Designing a Minibinder Against a Bacterial GCN5-Related N-Acetyltransferase

A phenylalanine in a loop, with an arginine just before it and a glycine just after, is the most distinctive feature of the site studied here. It offers a binder a broad, greasy, aromatic surface right beside a positive charge. The target that carries it is a GCN5-related N-acetyltransferase from bacteria, a member of a family that transfers acetyl groups from acetyl-coenzyme A. The binder is a minibinder of 92 residues. Every structure and every binding outcome below is computed, not measured in a laboratory.

Target sequence: MQPPSIQFVTPATPDQLTATRLIFTEYAEQLGIDLCFQGFEAELADLPGAYDAPQGALLLAMVDGEVVGCCALRALDAVDYPNAAEMKRLYVRKAFRRFGLGRQLAEAVLDMARAAGYHSVLLDTLDDMESARALYAEVGFVEIPPYYHNPIAGAHYLKVDL
Starting design: MSEELKKRMLKLAKKIAEEVKPELDDDDDGIEPLKVEEVTDDDGNKYTAFLYKGAEAVLLIIRDEKGNRSIFIIEKEPGTDKPKVEVVASRN

The two are predicted to dock like this:
């Protein structure tokens, strides 16, 4: 493959971390909800924080220097799921959702989780679009009971075994 | 980007979309990109187009000699043969 205009990168520079904060904020705005209950503001301030290698992962999808998507992984301390990670902040800007980037980001993060030795990856999602749920199913996620208390109604909880 | 440059870039994008039609047997969301070579015109503008198999859209990046850069997404309007071109990013 020659130099593609679409690249996945782990943010390493201050400019890239700033771009991460911006795309994470865009994600939160698209959900239309306040994520303060999850410690979102502290998460942004501490980036890469829990998403830092090797226990975590943080990928940006970039098109010619523009950040157009993201996905993150952190260790999960869940009683019922030993040696698990949690996938967070999977998002692709609407204009770029025709290129399979969401699936590619998710698959890349799952590969990183597998390389880090996790046995499973969990997530919760508030996206009621059928395409988002179809994407998770195609990647291998199955619905599970809630693994934490979420005050926001309409959440779905998914898991994939690695 | 000047209005004339925008018109020329849009015309090229529409021509590329018509010449490199997506394969009709693409029934997934197309995770394998098709690559279109970079072209530099006589004015020094660089045009790079990518067609993603299964995605009925073209990603087009145009860069001039002054460093201005625009990103377009070119897709087919449902029910027509006419391409729809959306400017999704620009910078100087």
């Amino acid at each position: 493959m020659q130099p593609p205009s679409i690249q996945f990168v782990t943010p390493a520079t201050p400019d890239q971390l700033t771009a991460t904060r911006l795309i994470f904020t865009e994600y939160a705005e698209q959900l239309g909800i306040d994520l303060c209950f999850q410690g979102f503001e502290a998460e942004l301030a501490d980036l890469p924080g829990a998403y830092d290698a090797p226990q975590g992962a943080l990928l940006l999808a970039m098109v010619d220097g523009e950040v157009v998507g993201c996905c993150a992984l952190r260790a999960l301390d869940a009683v019922d799921y030993p040696n698990a990670a949690e996938m967070k902040r999977l998002y692709v800007r609407k204009a770029f959702r025709r290129f399979g980037l969401g699936r590619q980001l998710a698959e890349a993060v799952l590969d990183m989780a597998r390389a880090a030795g996790y046995h499973s990856v969990l997530l919760d999602t508030l996206d009621d679009m059928e395409s988002a749920r179809a994407l998770y199913a195609e990647v291998g996620f199955v619905e599970i009971p809630p693994y934490y208390h979420n005050p926001i109604a309409g959440a779905h909880y998914l898991k994939v075994d690695l | 980007m000047s209005e004339e440059l925008k018109k020329r870039m849009l015309k090229l994008a529409k021509k590329i979309a018509e010449e490199v039609k997506p394969e009709l047997d693409d029934d997934d969301d197309g995770i394998e990109p098709l690559k279109v070579e970079e072209v530099t015109d006589d004015d020094g503008n660089k045009y790079t187009a990518f067609l993603y198999k299964g995605a009925e859209a073209v990603l087009l990046i145009i860069r001039d000699e002054k460093g201005n850069r625009s990103i377009f997404i070119i897709e087919k309007e449902p029910g027509t043969d006419k391409p729809k071109v959306e400017v999704v990013a620009s910078r100087n």

The phenylalanine is Phe99 of the target, and its neighbors are Arg98 and Gly100. Each candidate below is compared with the template, the best design so far. The starting design is the first template, and the model cannot place it reliably on the target, so its contacts are unknown.

1. The first candidate carries one substitution, Lys35 to Met, in the binder's first strand. It exchanges a positively charged side chain for a nonpolar one. With no reliable placement, we cannot say what Lys35 touches. The candidate is expected to bind about as well as the template, which stays. Met35 has no dependable contacts either, so the chemistry behind this neutral result remains open.

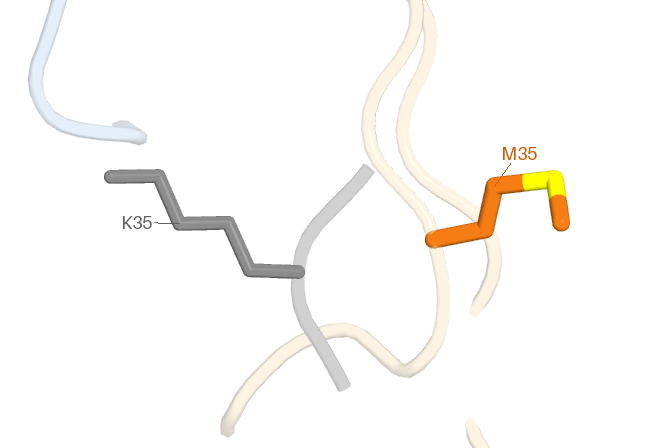
Lys35 to Met, with the old side chain in gray, the new one in orange and blue reserved for target residues, none of which is close enough to be drawn. In every panel, a dashed line is a polar contact in that particular model; a bond that most other predictions lack is treated as absent in the text.

2. Three substitutions arrive together: Leu59 to Val in strand 3, and Ile71 to Val and Glu75 to Asp in strand 4. Each trims a side chain slightly while keeping its character, and the contacts of the old residues are unknown. This candidate is expected to be a weaker binder, so the template is kept. The new residues have no reliable placement, and nothing here separates the three effects.

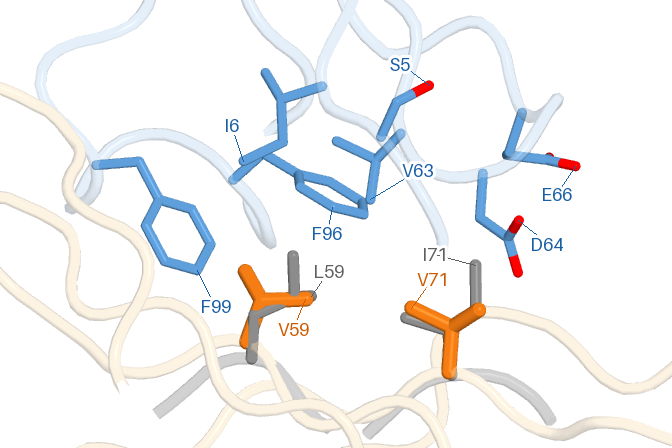
Leu59 to Val and Ile71 to Val, near Ile6, Val63, Glu66, Phe96 and Phe99 of the target.

3. The next candidate combines Asp29 to Glu in a loop, Lys35 to Gln in strand 1 and Arg63 to Gln in strand 3. The first keeps a negative charge; the other two each remove a positive one. What the old residues touch is again undetermined. The prediction is a weaker binder, and the template does not change. With three edits at once and no trustworthy contacts, the cause cannot be assigned yet.

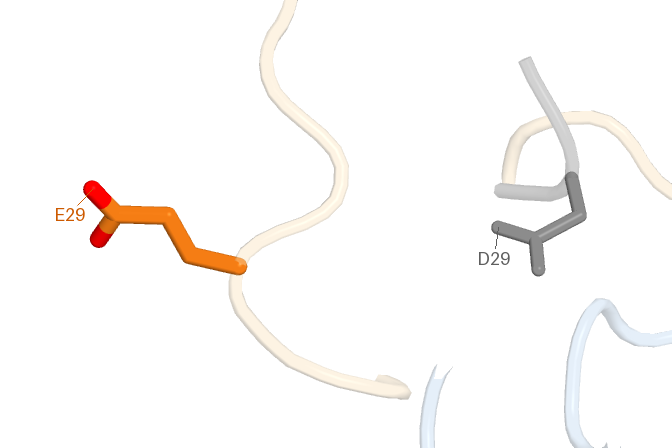
Asp29 to Glu, with no target residue close enough to be drawn.

4. Now Arg63 to Gln stands alone, still on the starting design, where the contacts of Arg63 are unresolved. On its own it is expected to be a weaker binder, and the template stays. Gln63 is not confidently placed, but the loss of a positive charge is a plausible reason. This one substitution is enough to weaken the design, though it need not account for all of the previous result.

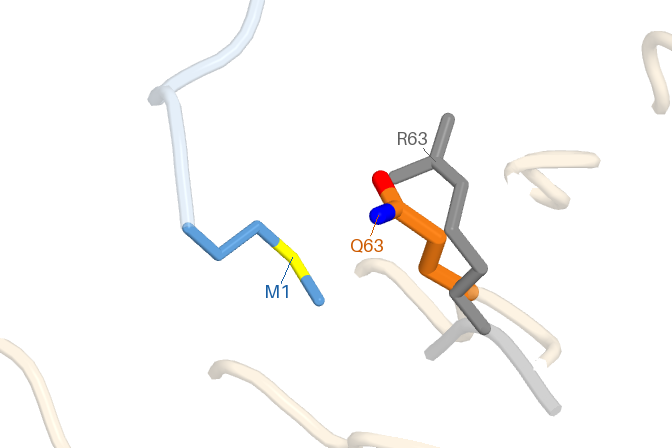
Arg63 to Gln, near Met1 of the target.

5. Asp29 to Glu is also tried alone. The loop residue gains a little length and keeps its negative charge, and its contacts are unknown before the change. Predicted binding is essentially level with the template, which is retained. No reliable contact appears afterward, so unchanged charge is only a tentative explanation.

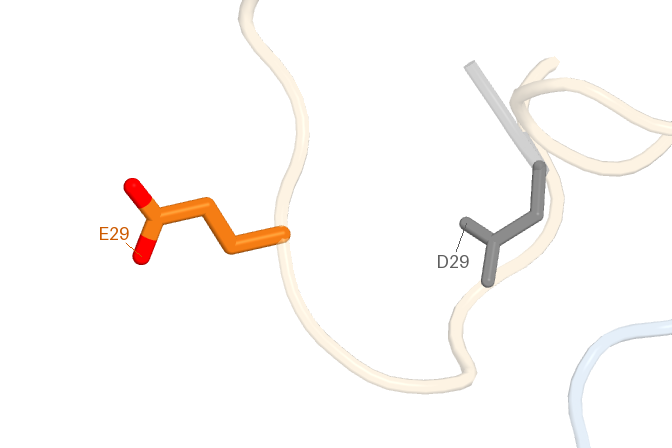
Asp29 to Glu, with no target residue close enough to be drawn.

6. Ile31 to Leu changes a loop residue of the binder. The two side chains have the same atoms arranged differently, so size and polarity hardly move. The contacts of Ile31 are not known. This candidate is expected to be a stronger binder and becomes the new template. Leu31 now rests against Ile6, Gln7 and Phe8 of the target. A nonpolar residue plausibly suits Ile6 and Phe8, but why leucine should outdo isoleucine is not shown.

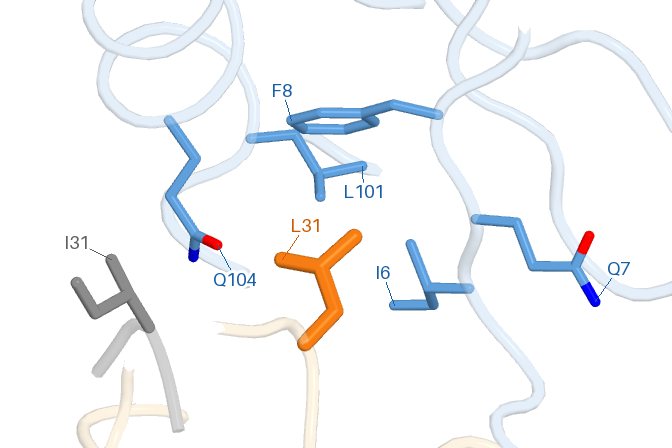
Ile31 to Leu, near Ile6, Gln7, Phe8, Leu101 and Gln104 of the target.

7. With Leu31 in the template, Leu59 to Ser comes next. In strand 3, Leu59 packs against the target's Val63 and Phe99. The substitution puts a small, polar side chain there. The candidate is expected to be a much weaker binder, and the template remains as it was. Ser59 has no reliable placement; a likely reason is that a polar group is a poor substitute beside two nonpolar residues.

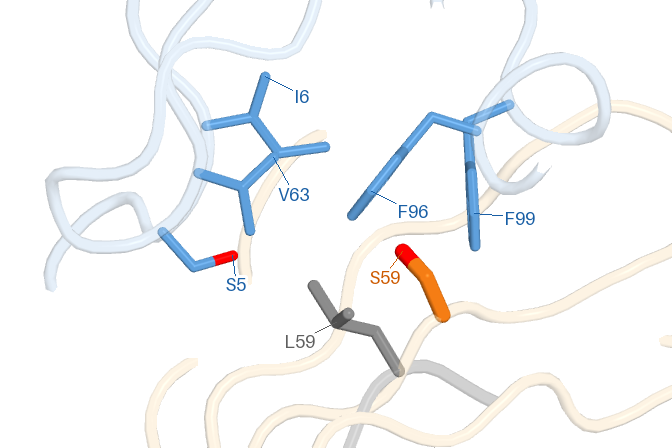
Leu59 to Ser, near Ile6, Val63, Phe96 and Phe99 of the target.

8. Val88 to Ile is a substitution in the binder's fifth strand, where Val88 lies against Ala95 and Phe96 of the target. It adds a little nonpolar bulk. The outcome is a weaker predicted binder, so Val88 stays in the template. Ile88 cannot be placed with confidence. The extra bulk may fit badly, although the contacts do not prove it.

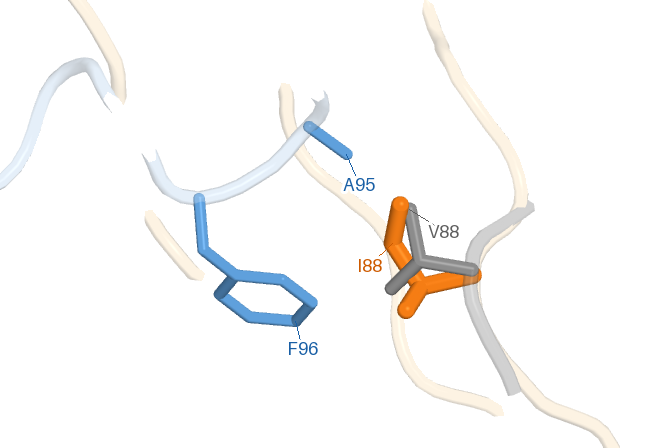
Val88 to Ile, near Ala95 and Phe96 of the target.

9. Three substitutions are made together: Leu31 to Phe, Leu59 to Ala and Glu75 to Ser. In the template, Leu31 touches the target's Ile6, Gln7 and Phe8, Leu59 touches Val63 and Phe99, and Glu75 forms a salt bridge with Arg98. This candidate is expected to be a much stronger binder and becomes the template. The binder shifts on the target. Phe31 packs against Ile6, Val63 and Phe99, and the backbones of Phe31 and Phe99 share a hydrogen bond. Ala59 still meets Phe99, while Ser75 makes no steady contact. Elsewhere, the binder's Phe50 gains Met1 and Pro4 but leaves Ser5, and Tyr52 exchanges contacts with Ser5 and Ile6 for a hydrogen bond to the backbone of Pro4. The larger nonpolar contact of Phe31 may help, but the three effects cannot be separated.

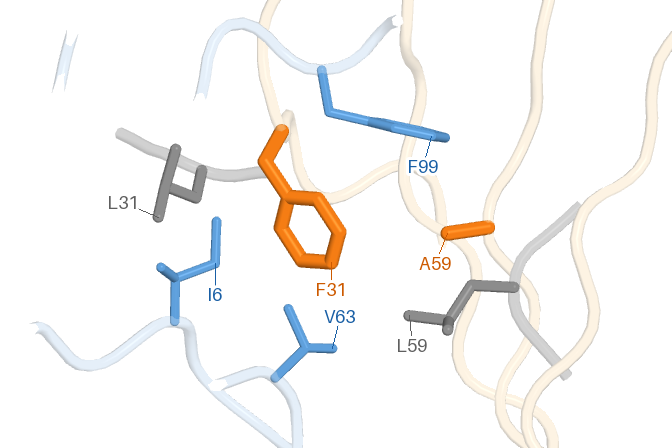
Leu31 to Phe and Leu59 to Ala, near Ile6, Val63 and Phe99 of the target.

10. Position 59 is revisited with Ala59 to Phe. Ala59 packs against the target's Phe99, and the substitution offers that ring a second aromatic ring. The candidate is expected to be a much weaker binder; the template keeps alanine. Phe59 finds no reliable placement, probably because this pose has little space for so large a side chain.

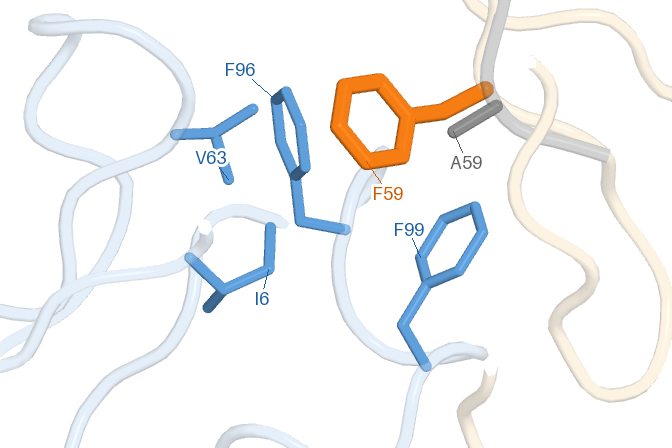
Ala59 to Phe, near Ile6, Val63, Phe96 and Phe99 of the target.

11. Phe50 to Ile affects strand 2, where Phe50 packs against Met1, Pro3 and Pro4 of the target. The new side chain is still nonpolar but smaller and not aromatic. Predicted binding is much weaker, and the template is unchanged. Ile50 keeps Pro3 and Pro4 but loses Met1. The smaller contact surface probably contributes, though one lost contact hardly explains so large a drop.

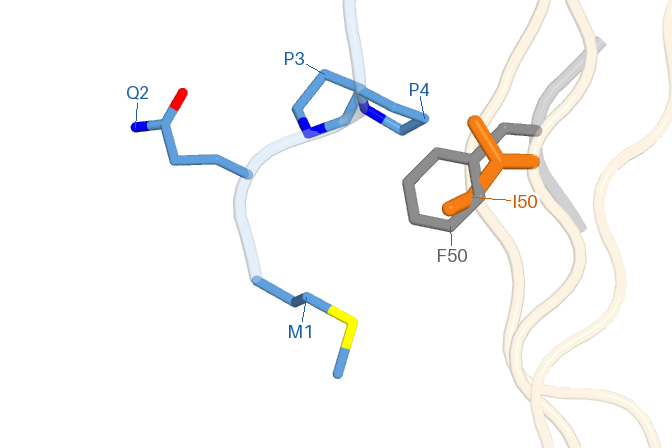
Phe50 to Ile, near Met1, Gln2, Pro3 and Pro4 of the target.

12. Arg63 to Lys keeps a positive charge in strand 3. In the template, Arg63 hydrogen-bonds to the backbone of the target's Gln2, packs on Pro4 and forms a salt bridge with Asp64. The candidate is expected to match the template, which stays. Lys63 retains only the salt bridge. That suggests the charge matters more here than the other two contacts.

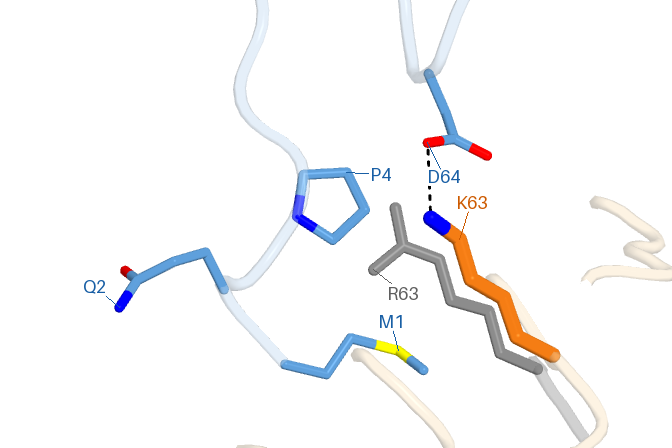
Arg63 to Lys, near Met1, Gln2, Pro4 and Asp64 of the target.

13. Glu56 to Asn lies in a binder loop. Glu56 forms a salt bridge with the target's Arg98, and the substitution replaces its negative charge with a neutral, polar group. This is expected to be a stronger binder and is carried forward as the template. The salt bridge is gone; instead, the backbone of residue 56 hydrogen-bonds to Arg98. The contacts do not clearly explain why this exchange should be favorable.

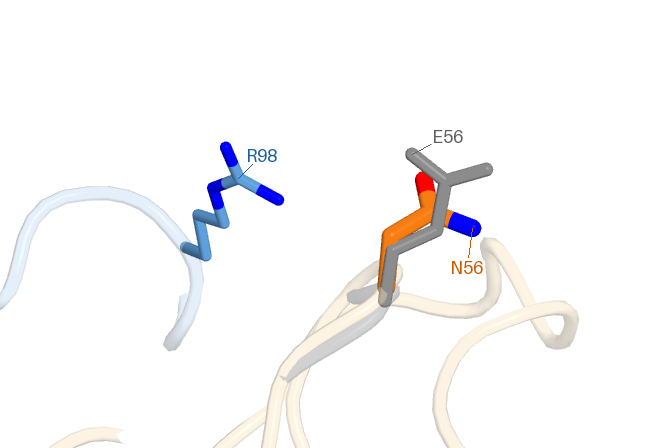
Glu56 to Asn, near Arg98 of the target.

14. The next candidate combines Lys53 to Met and Gly54 to Arg in strand 2 with Arg63 to Gly in strand 3. Lys53 has only slight contact with the target's Phe99, and Gly54 only slight contact with Arg98 and Phe99. Arg63 has the contacts with Gln2, Pro4 and Asp64 already described. The result is a much weaker predicted binder, and the template stands. None of the new residues is placed reliably. Losing the charge opposite Asp64 may contribute, but the three edits cannot be told apart.

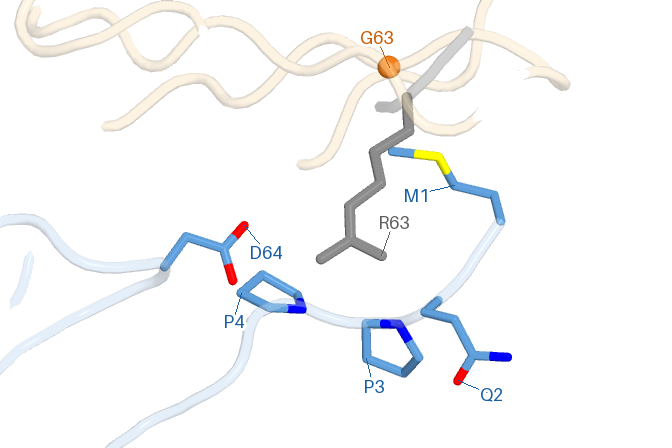
Arg63 to Gly, near Met1, Gln2, Pro3, Pro4 and Asp64 of the target.

15. Phe50 to Glu puts a negative charge where an aromatic ring packs against the target's Met1, Pro3 and Pro4. The candidate is expected to be a weaker binder, and Phe50 is kept. Glu50 hydrogen-bonds to Ser5 of the target. Tyr52 also moves onto Ser5, and the binder's Arg91 gains a salt bridge with Asp64. In exchange, Ile61 loses Pro4, and Arg63 loses both Pro4 and its hydrogen bond to Gln2. The new polar contacts apparently do not make up for the lost nonpolar ones.

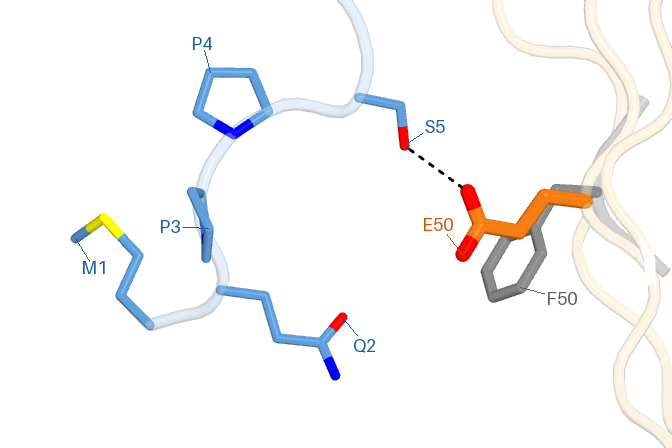
Phe50 to Glu, near Met1, Gln2, Pro3, Pro4 and Ser5 of the target.

16. Phe31 to Met returns to the binder loop. Phe31 packs against Ile6, Val63 and Phe99 of the target, and methionine is nonpolar too, but flexible and not aromatic. Predicted binding is about equal, so the template keeps phenylalanine. Met31 touches the same three residues, with a backbone-to-backbone hydrogen bond to Phe99. Nonpolar contact, not aromaticity itself, seems to be what counts here.

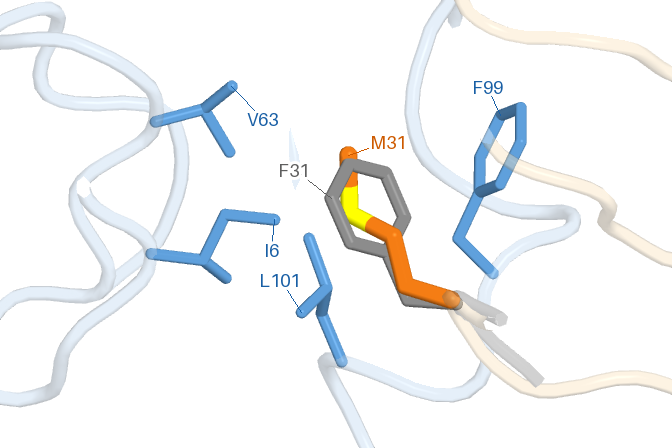
Phe31 to Met, near Ile6, Val63, Phe99 and Leu101 of the target.

The best design overall is therefore the candidate from paragraph 13, with Phe31, Asn56, Ala59 and Ser75 in place of the starting residues. It is expected to be a much stronger binder than the starting design, and its modelled pose is confident.

Final design: MSEELKKRMLKLAKKIAEEVKPELDDDDDGFEPLKVEEVTDDDGNKYTAFLYKGANAVALIIRDEKGNRSIFIISKEPGTDKPKVEVVASRN

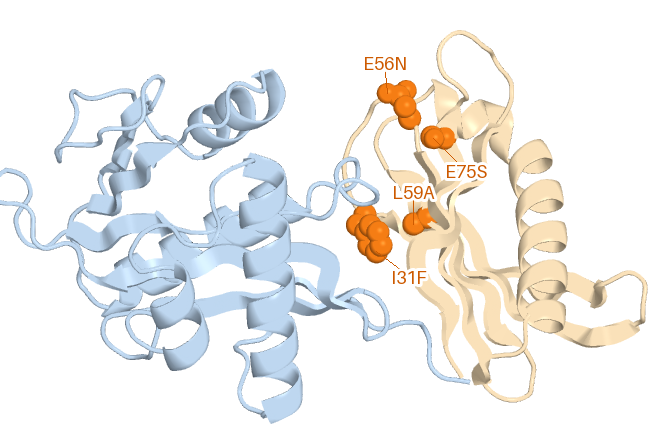
The whole final complex, with the target in pale blue, the binder in pale orange and the side chains that differ from the start as orange spheres.

What does this target want from a binder? The predictions favor a nonpolar side chain at position 31, facing Ile6, Val63 and Phe99 of the target; phenylalanine and methionine do about equally well. At position 50 they favor phenylalanine against Met1, Pro3 and Pro4, since both isoleucine and glutamate weaken the design. Position 59, beside Phe99, calls for something small and nonpolar in the final pose. Phenylalanine there is strongly disfavored, and serine fares badly in the earlier template, but the benefit of alanine is never isolated from its companions.

Position 63 favors a positive charge near Asp64: arginine and lysine are predicted to be equivalent, while glutamine is weaker. Arg69 also pairs with Asp64 and with Glu66, though it is never varied. Valine is preferred to isoleucine at position 88, near Phe96. Around Arg98, an obvious salt bridge is not essential, because asparagine is favored over glutamate at position 56. The things to avoid are extra bulk at 59 and 88, a polar side chain at 59, and loss of the aromatic ring at 50 or of the charge at 63.